The target was the SH3 domain of the human guanine nucleotide exchange factor VAV3.

Target sequence: PGLPKMQVIRNYSGTPPPALHEGPPLQLQAGDTVELLKGDAHSLFWQGRNLASGEVGFFPSDAVKPCPC

Starting nanobody, numbered sequentially rather than by an antibody scheme: QVQLVETGGGLVQPGGSLRLSCTASGFTSTFYIDNWVRQAPGKGLEWLSSIRSVNGATTYADSVKGRFTISRDNAKNTLYLQMNSLQPDDTAVYFCARLVLSSTSPPKMYWGQGTQVTVSS

Co-folded model of the target and the binder:
């Protein structure tokens, strides 16, 4: 199943934090690839898996762009 | 039977302008992020700009900030990219892409077939 892949365009280390009801922040470095697991257009944060680390968490939706991969 | 179709590509001289269009059909969701992405000869894909359906918020790659403007006409279900001050290294196939988001379905990315832009004297 082909969930969208996103490319990280800026570092994110948990600031600003996800909302209290969401979940833990996902660490990102520019250039990483994130598999998008959940999101909607109203949300500032989406849930994904960082393919570099294998970790799942929440990250700012404006920190990523469609992956050209 | 969703579809995205780009039009408006062509040959333009350096310093010129061009407006690309992307007409969407068959989509039922109102929650999506529209994107412009390009691929120069022999290069990978480069994301250029996004616009959110819900609030119209836009973002741009640094390489095109100030020269390119993304917009939508909701009545025509059409996404635009206004490109100004074009240079030869803007030569590429330009694609529109729609990331459809839903609380009930997994996210899904849809792509158009692309339109060629050539900037040459």
């Amino acid at each position: 199943p082909g969930l969208p892949k996103m490319q990280v365009i800026r570092n994110y280390s948990g600031t600003p934090p996800p909302a209290l009801h969401e979940g833990p922040p996902l660490q990102l470095q520019a250039g990483d690839t994130v598999e998008l697991l959940k999101g909607d257009a109203h949300s500032l944060f989406w849930q994904g898996r960082n393919l570099a680390s294998g970790e799942v968490g929440f990250f700012p939706s404006d920190a990523v762009k469609p992956c050209p991969c | 039977q969703v579809q995205l179709v780009e039009t408006g590509g062509g040959l333009v001289q350096p310093g010129g302008s061009l407006r690309l269009s992307c007409t969407a059909s068959g989509f039922t969701s109102t929650f999506y992020i529209d994107n412009w992405v390009r691929q120069a000869p022999g290069k990978g894909l480069e994301w250029l700009s996004s616009i959110r359906s819900v609030n119209g918020a836009t973002t741009y790659a640094d390489s095109v900030k100030g020269r390119f403007t993304i917009s939508r006409d909701n009545a025509k279900n059409t996404l635009y990219l206004q490109m100004n001050s074009l240079q030869p290294d803007d030569t590429a196939v330009y694609f529109c892409a729609r990331l459809v988001l839903s609380s009930t379905s997994p996210p899904k990315m849809y792509w158009g077939q692309g339109t060629q832009v050539t900037v040459s004297s």

All structures and all shifts in binding described here were computed predictions, and none was checked by experiment.

The first variant, Val54Trp/Ser102Asn, ranked worse than the starting design, which remained the incumbent. In the binder, Val54 of CDR2 had rested against the target's Ala41 and His42, while Ser102 of CDR3 only grazed target Gly39. The variant could not be placed reliably on the target, so its contacts were unknown, and neither mutation could be blamed alone.

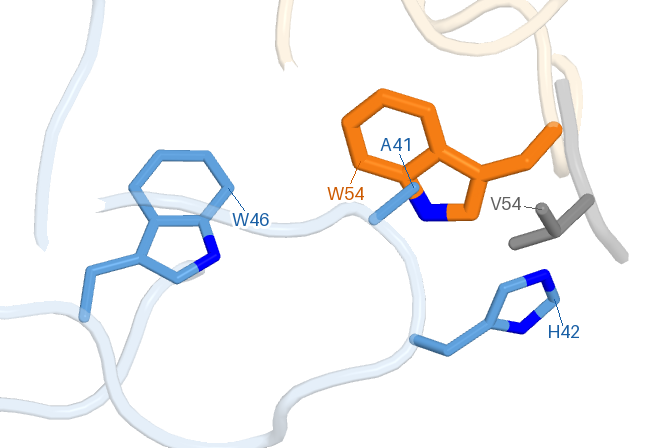
Val54Trp near target Ala41, His42 and Trp46, with the old side chain in gray, the new one in orange and target residues in blue. Throughout, dashed lines are the polar contacts of just the one model drawn; the description keeps to bonds found in a majority of the models.

Leu101Lys, in CDR3, was predicted to destabilize the complex. The leucine had lain against target Gly39, Asp40, Ala41 and Trp46, and no dependable binding geometry emerged with lysine. Although the nearby aspartate might seem to invite a positive charge, burying that charge beside a tryptophan may have cost more than it returned.

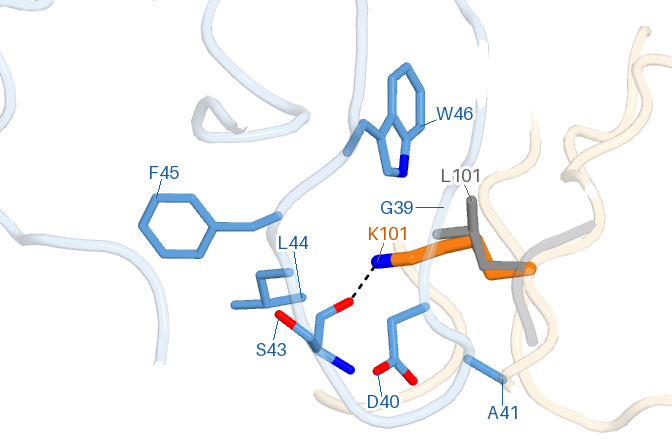
Leu101Lys, with the old binder overlaid on the new pose, among target residues including Asp40, Ala41 and Trp46.

Leu101Tyr also ranked worse, and its placement was similarly uncertain. Tyrosine keeps much of leucine's nonpolar character, but its long, rigid ring may not have fitted between target Trp46 and the Gly39 to Ala41 loop.

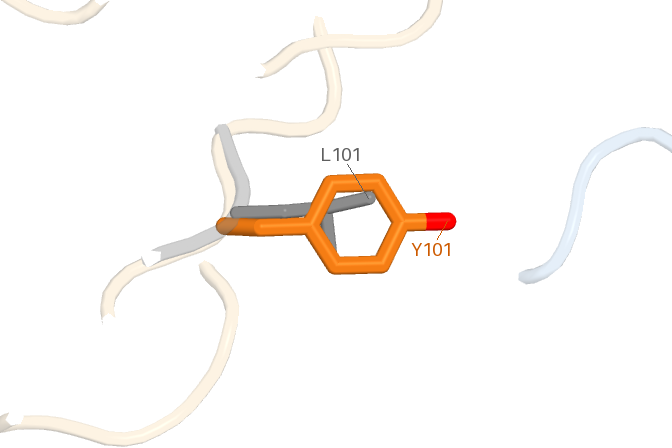
Leu101Tyr, with the old binder overlaid on the new pose and no target residue near enough to draw.

Arg52Trp/Met109Leu was predicted to be harmful. The binder's Arg52, in CDR2, had hydrogen bonded to target Ser61 and the backbone of Ala41 and Ser43, while its Met109, in CDR3, leaned on target Pro66. Tryptophan cannot reproduce arginine's spread of hydrogen bond donors, but with paired mutations and no trustworthy structure, the cause stayed open.

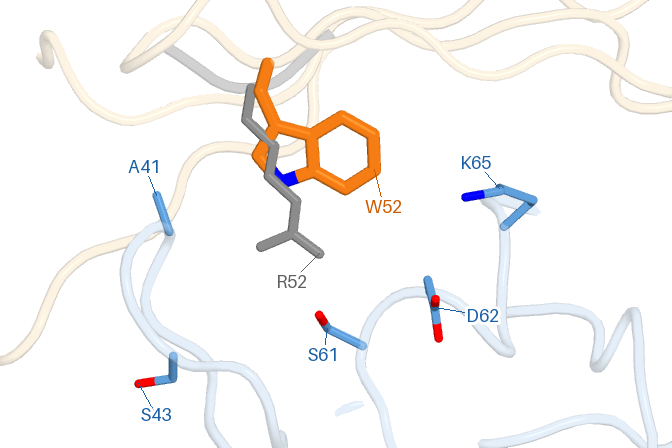
Arg52Trp beside target Ala41, Ser43, Ser61, Asp62 and Lys65.

Phe31His, in CDR1, ranked far better and became the incumbent. Phenylalanine had simply lain against target His42. Histidine kept that contact while also touching target Asp40 and hydrogen bonding to it, which suggests that a polar ring suited this polar loop. CDR3 gained as well: binder Leu101 reached target Leu36 and formed a main-chain hydrogen bond with the backbone of target Ala41, and the backbone of binder Ser103 bonded to Asp40. Binder Leu99 lost its contact with target Trp46.

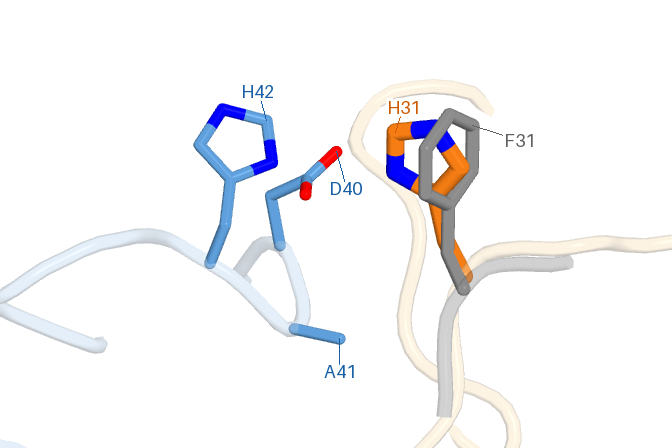
Phe31His beside target Asp40, Ala41 and His42.

His31Asn was predicted to destabilize the new complex greatly. Asparagine still hydrogen bonded to target Asp40, but it left His42 to lie against target Ala41 and bond to its backbone. The contacts just gained by binder Leu101 and Ser103 disappeared. A bond to Asp40 was apparently not enough, and the shorter side chain may have seated the target loop less well against CDR3.

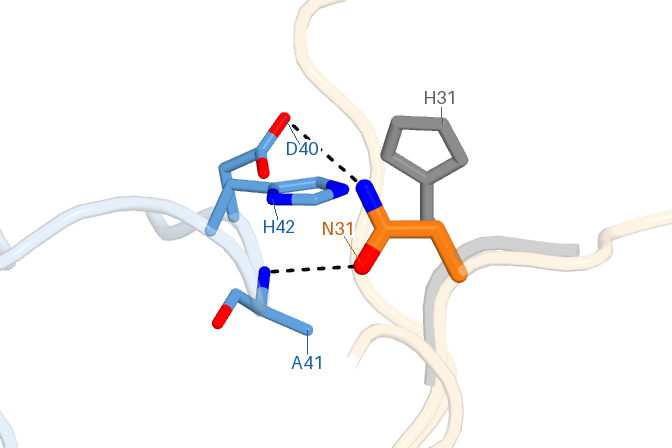
His31Asn beside target Asp40, Ala41 and His42.

Leu101Asn ranked far worse than the incumbent. The leucine had been nestled among target Leu36, Gly39, Asp40, Ala41 and Trp46, whereas asparagine gave no credible bound arrangement. Because asparagine is close to leucine in size but polar, the substitutions here together implied a need for both a nonpolar surface and a suitable shape.

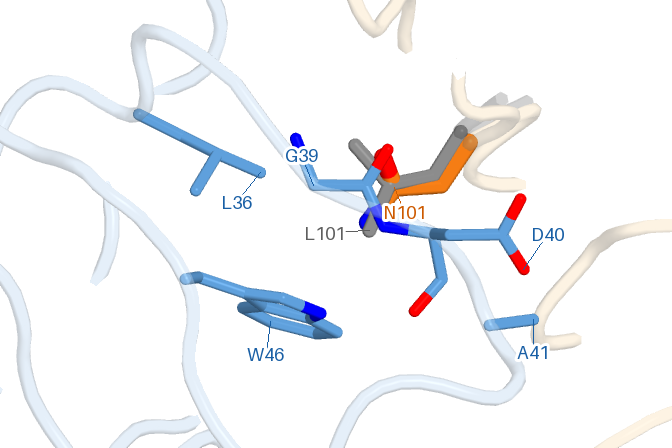
Leu101Asn among target Leu36, Gly39, Asp40, Ala41 and Trp46.

His31Lys was predicted to be harmless but no better, so histidine stayed. Lysine lay against target Asp40 and His42 and replaced the hydrogen bond to Asp40 with a salt bridge. Elsewhere, binder Leu99 regained target Trp46, binder Met109 reached target Pro4, and the backbone bond of binder Ser103 moved from Asp40 to target Gly39. Histidine and lysine both combined a polar link to Asp40 with contact to His42, which may explain their similar standing.

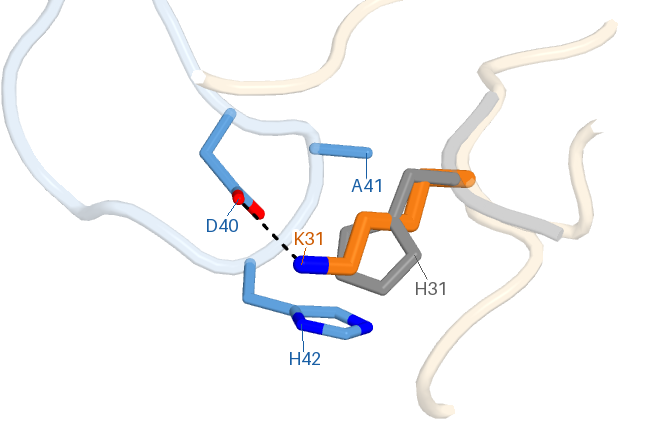
His31Lys beside target Asp40, Ala41 and His42.

Lys108Phe, in CDR3, was predicted to be very harmful. The lysine had only brushed target Pro4, and the variant could not be positioned with confidence, so the contacts did not explain the loss. An effect on the shape of CDR3 was one possibility.

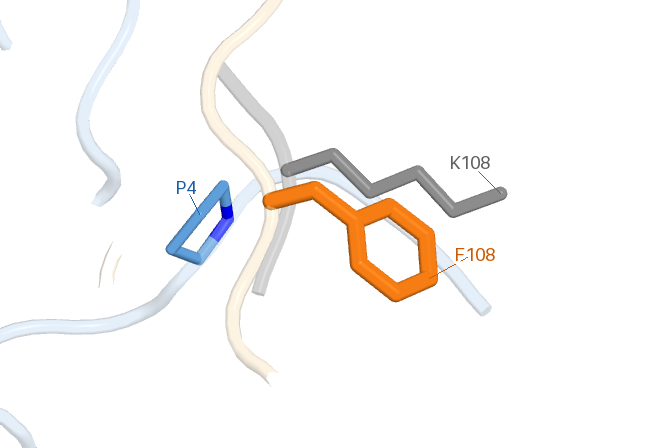
Lys108Phe near target Pro4.

Ser103Asn likewise ranked far worse. The binder's serine had bonded to target Asp40 through its backbone, which asparagine could in principle also do. With no reliable model of the variant, the reason remained unclear.

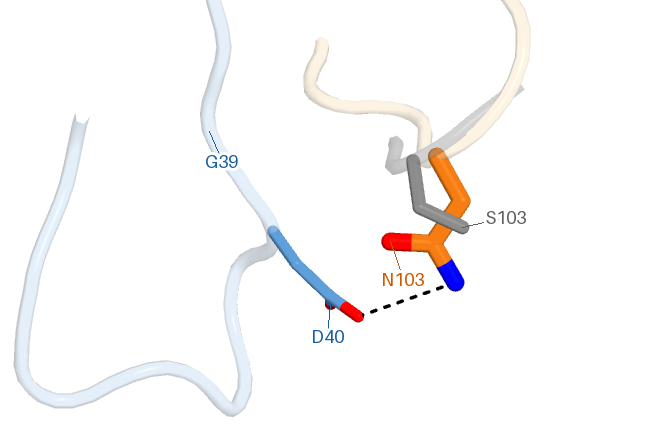
Ser103Asn near target Gly39 and Asp40.

Val54Tyr/Met109Leu ranked about level with the incumbent and was not kept. Tyrosine rested on target His42 as valine had, while leucine touched target Pro4 in place of methionine's contact with Pro66. The backbone of binder Ser103 again switched from target Asp40 to Gly39. Contacts were thus exchanged more than added, consistent with a neutral result.

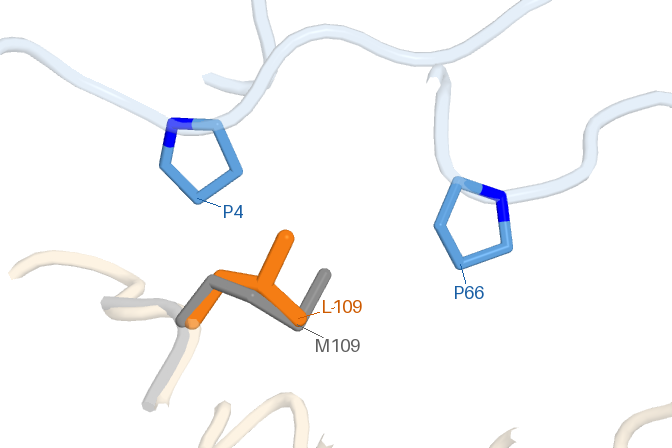
Met109Leu near target Pro4 and Pro66.

Val54Tyr/Thr59Glu was predicted to stabilize the complex, and both CDR2 mutations were carried forward. The tyrosine lay against target His42 and, in this model, hydrogen bonded to its backbone. Threonine had made no consistent target contact, whereas glutamate reached target Lys65 and formed a salt bridge, despite sitting near the like charge of target Asp62. Binder Leu99 recovered target Trp46, and binder Ser103 lost its bond to target Asp40. The new charge pair was a plausible source of the gain, although this variant did not separate the mutations.

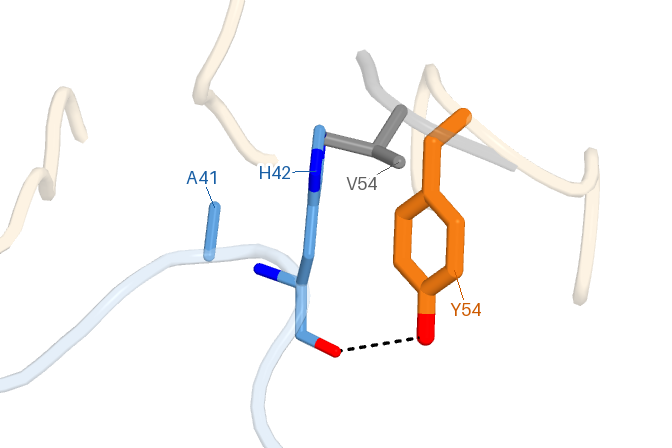
Val54Tyr beside target Ala41 and His42.

Thr104Ser, in CDR3, ranked slightly better and joined the incumbent. Neither threonine nor serine contacted the target consistently, although the binder's framework residue Trp111 gained a contact with target Pro68. Any benefit from removing the methyl group was probably indirect.

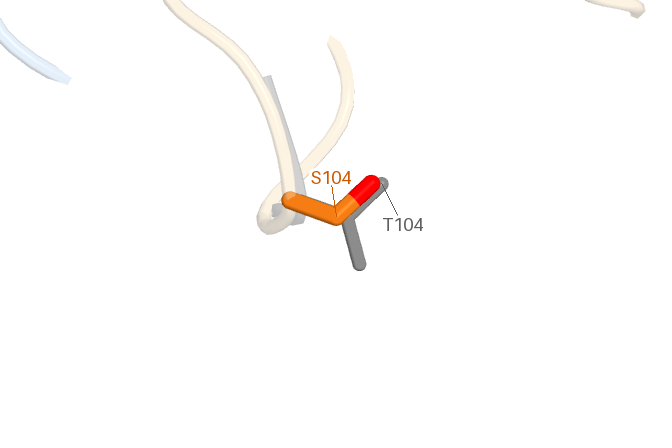
Thr104Ser, with no target residue near enough to draw.

Met109Leu, now on its own, was predicted to be helpful and was adopted. Methionine by this stage touched both Pro4 and Pro66 of the target, and leucine kept the same partners. A branched, less flexible side chain may have settled against the proline rings at a lower cost in freedom of movement. The earlier pairs containing this mutation had shown no gain, so its value may have depended on the surrounding sequence.

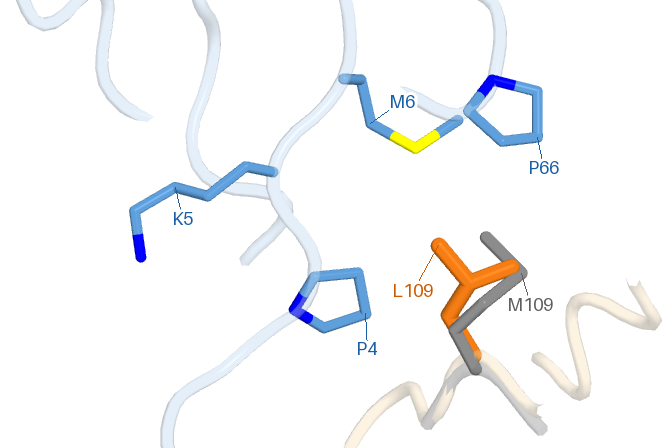
Met109Leu among target Pro4, Lys5, Met6 and Pro66.

Tyr54Gln left the ranking essentially unchanged, and tyrosine was retained. Glutamine preserved the contact with target His42 and hydrogen bonded to it, whereas the tyrosine's own bond was no longer seen in the incumbent. Binder His31 also bonded to His42, and binder Ile33 reached target Ala41. Extra hydrogen bonds often bring little when they merely replace bonds to water, as may have happened here.

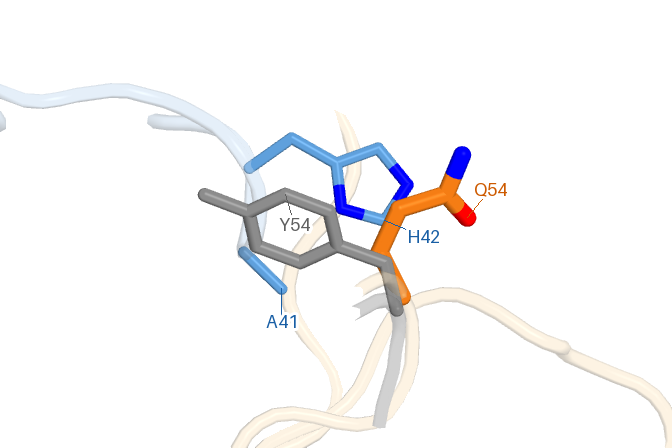
Tyr54Gln beside target Ala41 and His42.

Arg52Trp, this time alone, was predicted to be harmless, though it did not displace the incumbent. Arginine's hydrogen bonds to target Ser61 and the Ala41 backbone gave way to ring packing against Ala41, Trp46 and Ser61, which may have compensated. Binder Ile33 gained contact with Ala41 as binder Leu101 lost its packing there. In the framework, Val37 and Leu45 met target Cys67, and Leu45 left target Pro68. Both halves of Arg52Trp/Met109Leu were therefore tolerated in this later background.

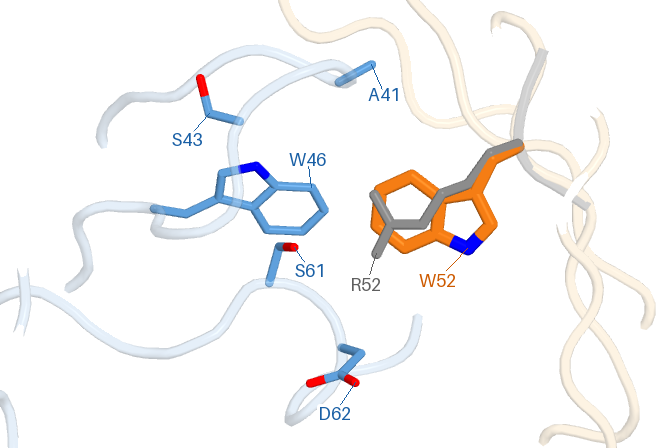
Arg52Trp among target Ala41, Ser43, Trp46, Ser61 and Asp62.

His31Tyr ranked worse. Tyrosine lay against target Asp40 and His42 but lacked histidine's hydrogen bond to Asp40, and binder Leu101 lost its packing against target Ala41. As with the original phenylalanine, an aromatic ring without the polar link appeared to be insufficient.

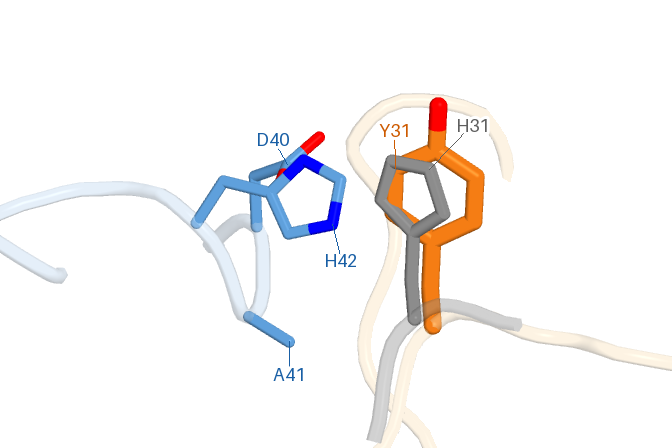
His31Tyr beside target Asp40, Ala41 and His42.

Tyr54Leu/Ser103Arg was predicted to be neutral and was set aside. Leucine kept the contact with target His42 and bonded to it through the main chain, as did neighboring binder Asn55. Serine had only skimmed target Lys38, Gly39 and Asp40, whereas arginine's backbone bonded to that of Gly39. Binder Ile33 also reached target Ala41. These gains may have been offset, since binder His31, Leu45 and Trp111 lost contact with target His42, Pro68 and Pro66, respectively. The tolerance of arginine argued against bulk alone as the earlier problem with Ser103Asn.

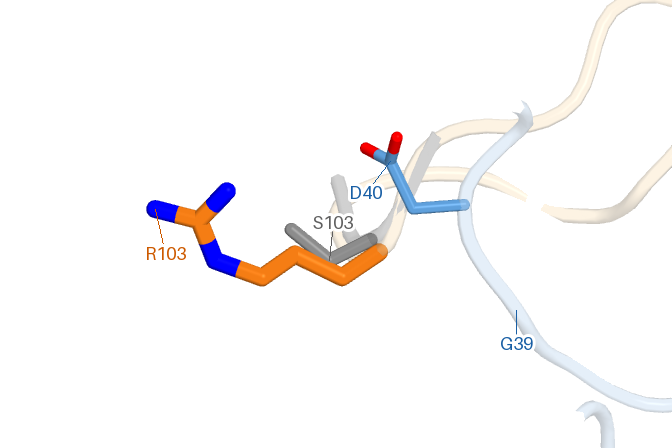
Ser103Arg near target Gly39 and Asp40.

Tyr54Val, a return to the starting residue, ranked about the same, and the incumbent stood. Valine rested on target His42 just as tyrosine had, while binder Ile33, Trp47 and Leu99 picked up target Ala41, Ile9 and Met6, respectively. Tyrosine thus seemed dispensable, which pointed to Thr59Glu as the likelier contributor when the two had entered together.

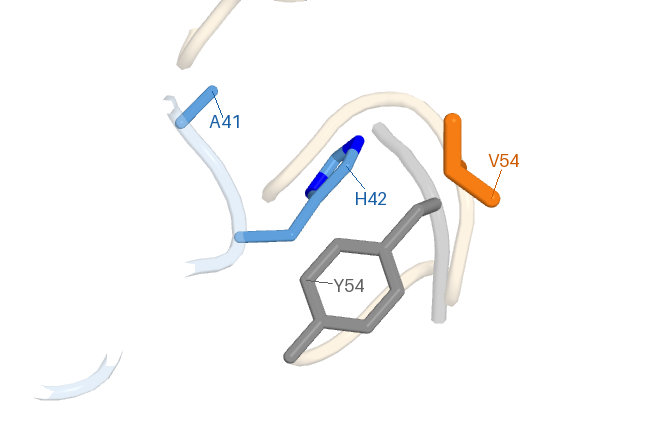
Tyr54Val beside target Ala41 and His42.

The best design overall carried Phe31His/Val54Tyr/Thr59Glu/Thr104Ser/Met109Leu. It ranked far better than the starting nanobody, and its interface was predicted with confidence.

Final sequence: QVQLVETGGGLVQPGGSLRLSCTASGFTSTHYIDNWVRQAPGKGLEWLSSIRSYNGATEYADSVKGRFTISRDNAKNTLYLQMNSLQPDDTAVYFCARLVLSSSSPPKLYWGQGTQVTVSS

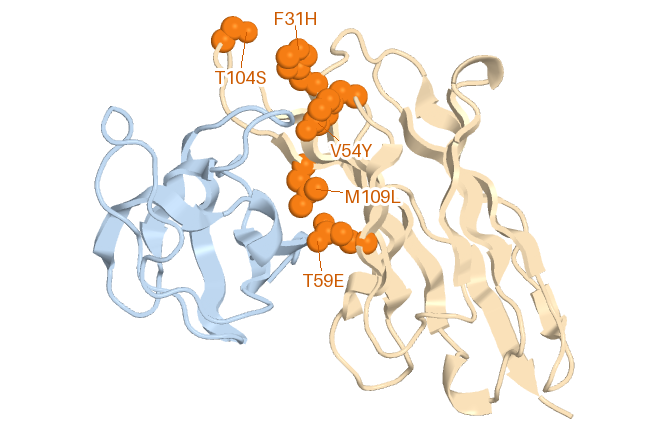
The whole final complex, with the target in pale blue, the binder in pale orange and the side chains that differ from the start as orange spheres.

The predictions favored a binder that gripped the target's Gly39 to His42 loop while covering the nonpolar surface beside it. At binder position 31, they preferred a side chain able to bond to target Asp40 while reaching His42, as histidine and lysine did. At position 101, they preferred leucine, fitted against target Leu36 and Trp46 with its backbone bonded to Ala41. Leucine also suited position 109, against target Pro4 and Pro66, and glutamate at 59 probably helped by pairing with target Lys65. Binder Ile33, Asn35, Leu45, Trp47, Leu99, Pro107 and Trp111 completed the modelled interface but were never varied.

There was more freedom at binder position 54, where valine, tyrosine, glutamine and leucine were all accommodated, and at 52, where arginine and tryptophan ranked alike in the improved background. The predictions argued against phenylalanine, tyrosine or asparagine at 31, and against charged, polar or bulky aromatic replacements at 101. They also disfavored asparagine at 103 and phenylalanine at 108, even though the original side chains at those CDR3 positions made little contact with the target.